Scientist: What surface does this minibinder cover on its target, a YARHG domain-containing protein from Litoreibacter?

The target: MKYLTLLLIALIPLPALADDPCADLWWSRNHLFDQAGYCFASPLGQSAFYNGDCTTSTAPTLSPGATNTVSAIREEEARWGCDVDTNNTYLDLDRIDLRRKLVDVAVNDGLESSCLGYRGADIAVFAGANEQTAQIGRIRAGDTIGLAHYSMFEGWQFVSYGSVDSGSPSPLLGWVNVDFWAQCEAVAG

The starting binder: SSMERFARQLRERLRPILKPWVRSGDFASARASIERYRRRFSEVARDEPALVAEFDAFLDEQEARI

The two are predicted to dock like this:
């Protein structure tokens, strides 16, 4: 029965391809402006967001949570020295279709950590940092949960997640209000 | 401030991440993670040296347990 010893190697995770922090920060900030009806003038803004239903070419009114998040994102963009070229029509950012469903956004922090083999009870995943927002998914036992953002909303975290069979990086995104770190088979990061 | 919030969330994240490495004796992974957090926070919070010093003290405390 020498074949059982070969199973110890199988679960070395491949390095995840992280989203570019500047692309994430730029998109996340402008998603909040888009939700508020901002009319984008740049080629990138028009390509990344739908301008056909916009209502204002000047700074829109944002909720207090969105205002705080925009302020934090602008500080982070400055600290990274971000220079997203808005004359392009392409943004190197994954999962934009999923991101369009979000009500709230988080701040890319340039650090990635993962919970591998989550083993707790199912976690409801929401479109925003509030249980009144749409439930857009669910984290289940066996899933990988990635954390690469910090939150302007107390008690809430923005995560990537998915089964190990869904590929790397974890394909789904959303907001959770449950601490999952105590229930990981392994960690990376 | 947003930097104080970020520092708190990094500390809350790092504690549980280090625990399984220290428990299993994988001190190389633990030290690598501590140094990644040290470098990242010192770059982000370079205009707030008191916050950097507090965060470095937290990291030194974690490293001392290895």
């Amino acid at each position: 029965m020498k074949y059982l010893t070969l199973l110890l190697i199988a679960l070395i995770p491949l390095p995840a391809l992280a989203d570019d922090p500047c692309a994430d920060l730029w998109w996340s900030r402008n998603h909040l402006f888009d939700q508020a009806g901002y009319c984008f003038a740049s080629p990138l803004g028009q390509s990344a967001f739908y301008n056909g239903d916009c209502t204002t070419s000047t700074a829109p009114t944002l909720s207090p949570g969105a205002t705080n998040t925009v302020s934090a994102i602008r500080e982070e963009e400055a600290r990274w020295g971000c220079d997203v070229d808005t004359n392009n029509t392409y943004l190197d950012l994954d999962r934009i279709d999923l991101r369009r469903k979000l009500v709230d956004v988080a701040v890319n922090d340039g650090l990635e950590s993962s919970c591998l083999g989550y083993r707790g009870a199912d976690i409801a995943v929401f479109a925003g940092a509030n249980e009144q927002t749409a439930q857009i998914g669910r984290i289940r036992a066996g899933d990988t949960i990635g954390l690469a953002h910090y939150s302007m909303f107390e008690g809430w975290q923005f995560v990537s997640y998915g089964s190990v069979d869904s590929g790397s990086p974890s394909p789904l995104l959303g907001w959770v209000n449950v601490d999952f770190w105590a229930q990981c088979e392994a960690v990376a990061g | 401030s947003s930097m104080e919030r970020f520092a708190r969330q990094l500390r809350e994240r790092l504690r549980p991440i280090l625990k399984p490495w220290v428990r299993s004796g994988d001190f190389a992974s633990a030290r690598a993670s501590i140094e990644r957090y040290r470098r990242r926070f010192s770059e982000v919070a370079r205009d707030e040296p008191a916050l950097v010093a507090e965060f470095d003290a937290f990291l030194d405390e974690q490293e001392a347990r290895i």

Colleague: It covers a target helix bearing E75, E76 and R79, loops around D109, L111 and Y150, and a hydrophobic patch at W181 and V187. All structures and outcomes here are computed rather than measured, so real binding may differ.

Scientist: Does binding get worse or better with R40I?

Colleague: Much worse, the prediction says. R40, on binder helix 2, forms a salt bridge with target E76, hydrogen bonds to the D109 backbone, and lies against W80 and L111. Isoleucine lacks the reach and charge, which may explain why the variant cannot be placed reliably.

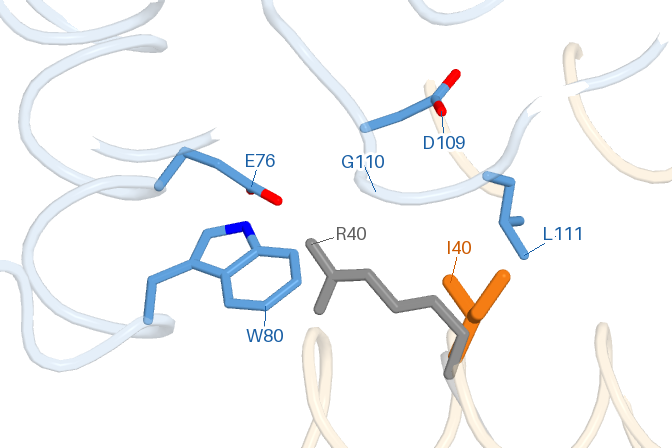
R40I laid onto the earlier pose near target E76, W80, D109 and L111, with the old side chain gray, the new orange and target residues blue. Only one of the repeated predictions is pictured each time, with dashes for its possible hydrogen bonds; the description keeps to bonds found in a majority of the models.

Scientist: True or false: S24K would favor binding.

Colleague: False; predicted binding is about the same. Neither residue at this helix 1 position engages the target steadily. Binder R36 loses a hydrogen bond to the target's G189 backbone, at no evident cost.

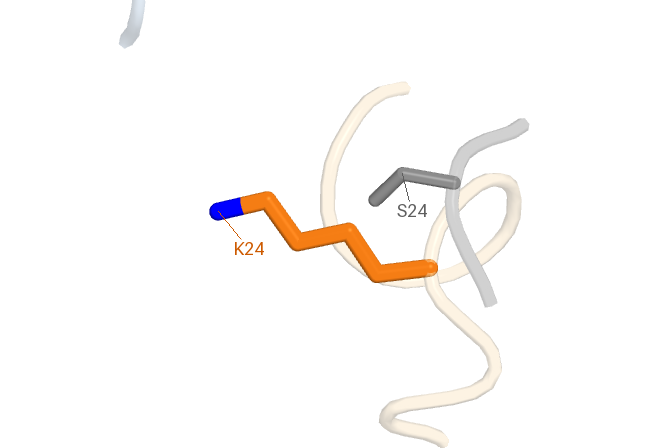
S24K, with no target residue close enough to draw.

Scientist: Tell me whether S2H/V44A leaves binding better or worse.

Colleague: Far better, as modelled, and this becomes the working design. Early in helix 1, S2 hydrogen bonds to target E75; histidine instead bonds to S71 and rests against A72 and M152. On helix 2, A44 keeps valine's backbone hydrogen bond to target R79 but loses its packing. This step alone cannot divide the credit.

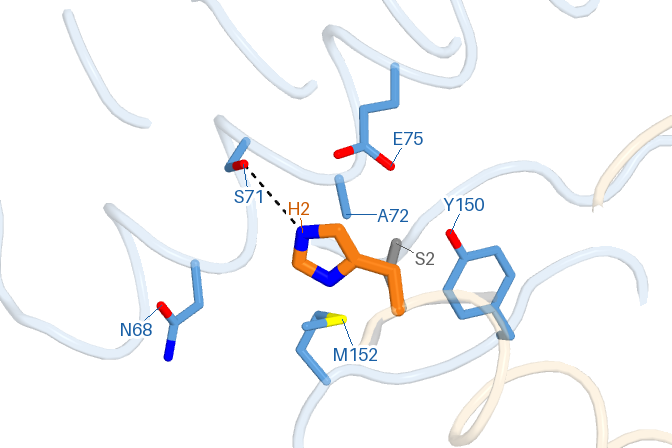
S2H beside target S71, A72, E75 and M152.

Scientist: Does binding rise after I17V?

Colleague: No, it is predicted to fall sharply. The shorter helix 1 side chain leaves target W181 for V187 and G189, while binder H2 shifts its hydrogen bond from target S71 to E75. Isoleucine's extra carbon may be needed to reach the tryptophan.

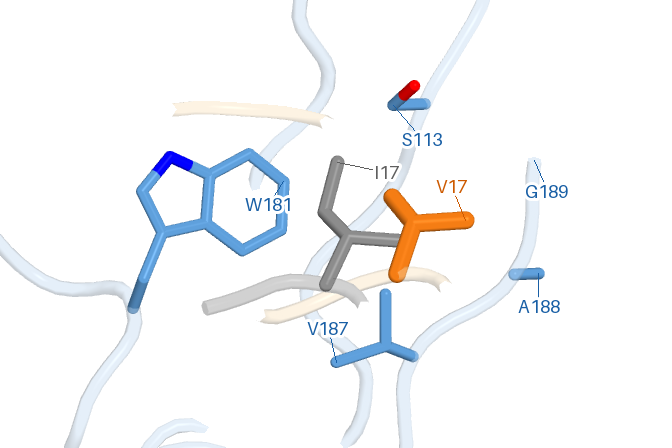
I17V near target W181, V187 and G189.

Scientist: Would the binder bind better or worse after H2S?

Colleague: Worse, by the prediction, so histidine stays. Serine touches target A72 and regains the E75 hydrogen bond, but loses S71 and M152. With A44 still present, this isolates a benefit from histidine, perhaps because its ring spans the target's helix and neighboring loop.

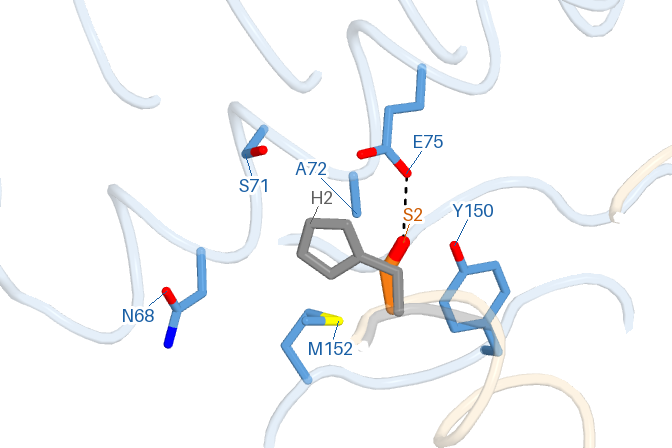
H2S beside target S71, A72, E75 and M152.

Scientist: Can you tell me whether binding gets worse or better with F6M?

Colleague: Much better in the model, and it joins the working design. Both side chains sit against target D109 and Y150, so those contacts do not explain the gain. Flexible methionine may let helix 1 settle closer: binder R5 now reaches target Y150, binder R13 reaches target S113, and the H2 backbone bonds to target E75.

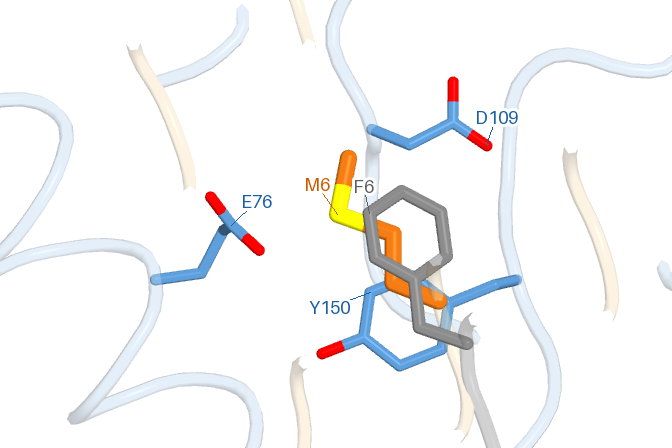
F6M near target E76, D109 and Y150.

Scientist: True or false: relative to the working design, W21R/E48R would favor binding.

Colleague: False; expected binding hardly moves, and neither is kept. On helix 1, R21 trades tryptophan's packing against target V187 and A188 for a hydrogen bond to the V187 backbone. In the binder's loop, E48R removes both a salt bridge with target R79 and a likely repulsion from E75. These changes may cancel.

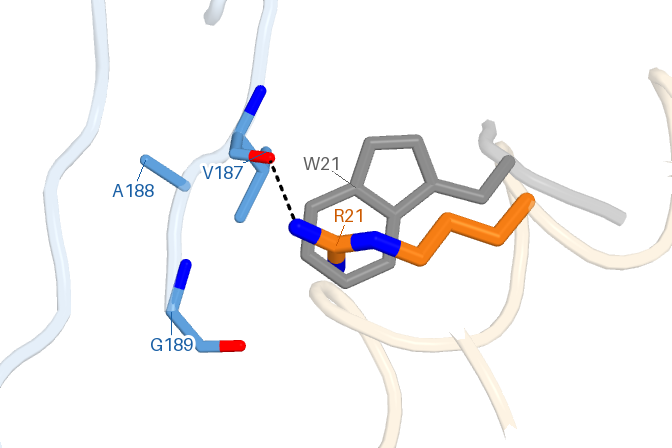
W21R beside target V187, A188 and G189.

Scientist: Does H2S/E63R leave binding better or worse than the working design?

Colleague: Far worse, as computed, with no dependable placement on the target. The pair removes the histidine that meets target S71, A72, E75 and M152, whereas E63, on binder helix 3, has no stable contact to lose. The earlier result makes H2S a suspect, but the charge reversal may contribute.

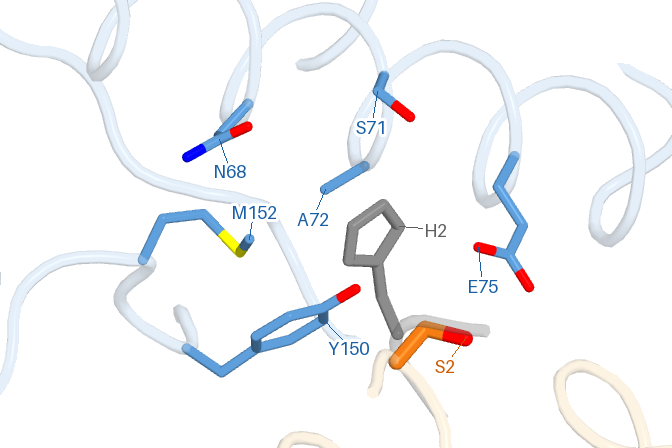
H2S laid onto the earlier pose near target S71, A72, E75 and M152.

Scientist: Determine whether binding rises after K19E/P20V.

Colleague: Yes, predicted binding rises, and both substitutions carry forward. Binder position 19 has no steady partner either way, and valine touches target V187 as proline does. Binder R13 gains target W181, while binder I17 and R46 lose contacts with target S113 and R79, respectively. Removing proline may regularize helix 1, though neither substitution is tested alone.

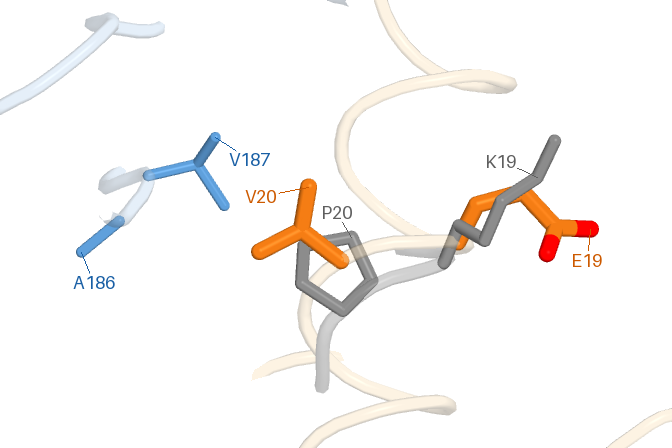
K19E/P20V near target A186 and V187.

Scientist: Would it bind better or worse after M3R/L10M?

Colleague: Worse, the model suggests. On helix 1, M3 lies against target R79; arginine gains a salt bridge to E75 but brings positive charge beside R79. Binder M10 keeps leucine's contact with target L111 and adds D109, which binder M6 loses. Either repulsion or disturbed packing could be responsible.

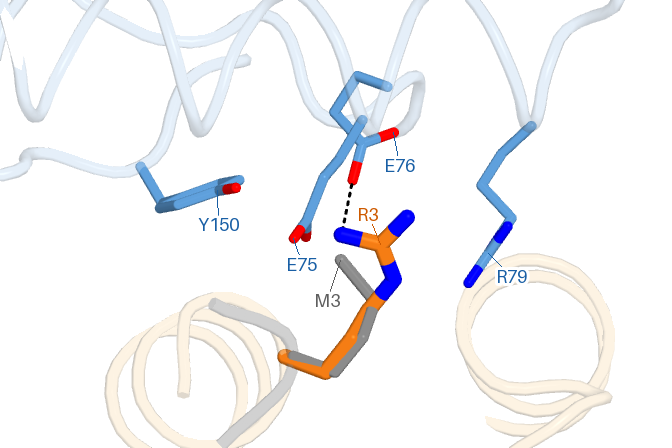
M3R near target E75, E76 and R79.

Scientist: Does binding get worse or better with M6F/R40Y?

Colleague: Much worse is the prediction. Binder Y40 keeps the bond to the target's D109 backbone and adds one to R79, but loses the E76 salt bridge and W80 contact. Binder F6 still meets target D109 and Y150, yet phenylalanine is the poorer choice in the earlier comparison, so both substitutions may hurt.

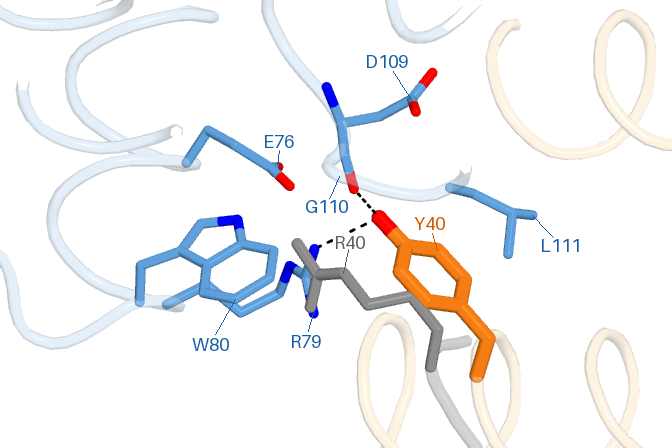
R40Y among target E76, R79, W80, D109 and L111.

Scientist: True or false: R13V would favor binding.

Colleague: False; it is expected to disfavor binding strongly. From helix 1, R13 forms a salt bridge with target D109, bonds to the L111 and H149 backbones, and touches S113, L147 and W181. Valine retains only L147 and W181, suggesting that hydrophobic contact cannot replace that polar network.

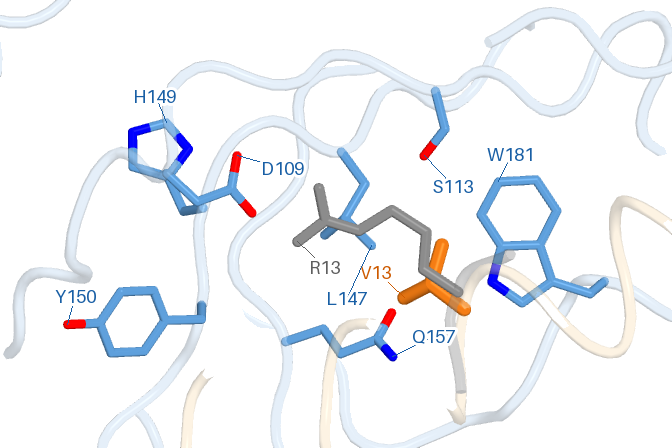
R13V among target D109, S113, L147, H149 and W181.

Scientist: Tell me whether L10F/D47E leaves binding better or worse.

Colleague: Neither; modelled binding looks about equal, so the working design stands. Binder F10 keeps target L111 and adds D109, while in the binder's loop E47 loses aspartate's salt bridge with target R79. A gain may offset a loss, or both may matter little.

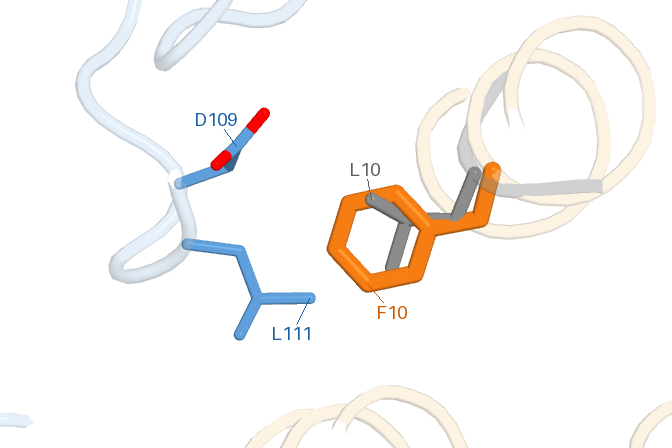
L10F beside target D109 and L111.

Scientist: Does binding rise after R5A/R13W?

Colleague: No, it falls steeply in the prediction, and the binder's position becomes uncertain. Alanine cannot reproduce R5's salt bridge with target E154 and offers little to Y150 and M152. Bulky, neutral tryptophan seems ill suited to R13's network around target D109. The two helix 1 losses cannot be separated here.

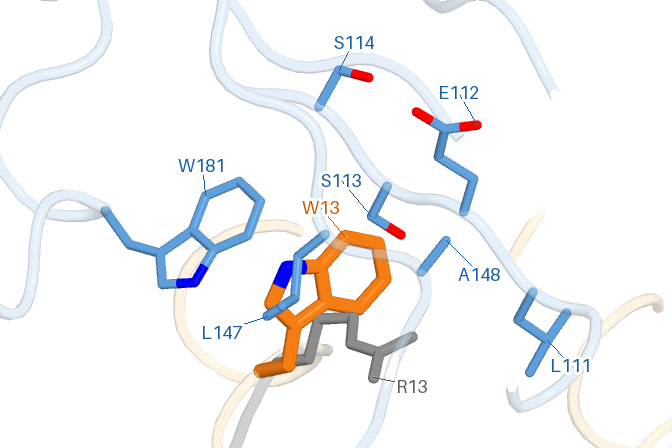
R13W laid onto the earlier pose near target L111, S113, L147 and W181.

Scientist: Would the binder bind better or worse after A44S?

Colleague: Neither; computed binding is similar, and alanine stays. This helix 2 position bonds to target R79 through its own backbone, which serine does too.

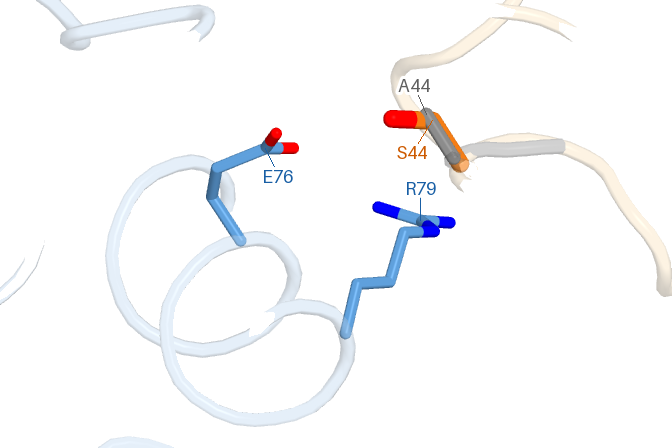
A44S near target E76 and R79.

Scientist: Which design comes out best?

Colleague: The one carrying S2H/F6M/K19E/P20V/V44A, with a confidently modelled interface and predicted binding far better than the start.

Its sequence: SHMERMARQLRERLRPILEVWVRSGDFASARASIERYRRRFSEAARDEPALVAEFDAFLDEQEARI

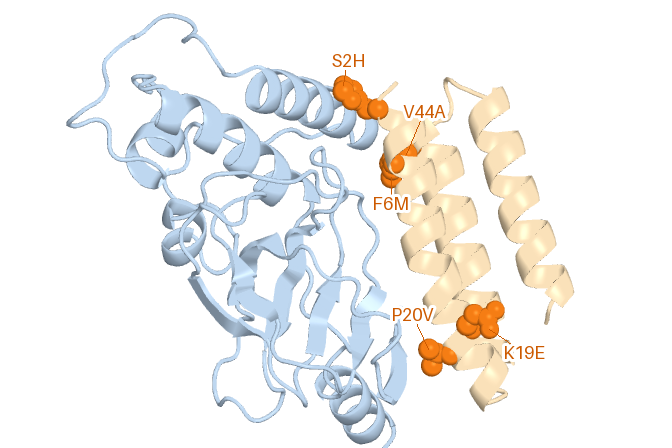
The final complex, with the target pale blue, the binder pale orange and side chains that differ from the start as orange spheres.

Scientist: So what does this target want from a binder?

Colleague: The predictions favor arginines at binder positions 13 and 40, where they pair with target D109 and E76, respectively, and bond to the target's backbone. Along helix 1 they prefer histidine over serine at 2, methionine over phenylalanine at 6, isoleucine over valine at 17, and E19 with V20 as a pair. Binder positions 24 and 44 tolerate lysine and serine, respectively. They argue against replacing either key arginine with a hydrophobic or aromatic residue and, more tentatively, against putting positive charge at binder position 3, beside target R79.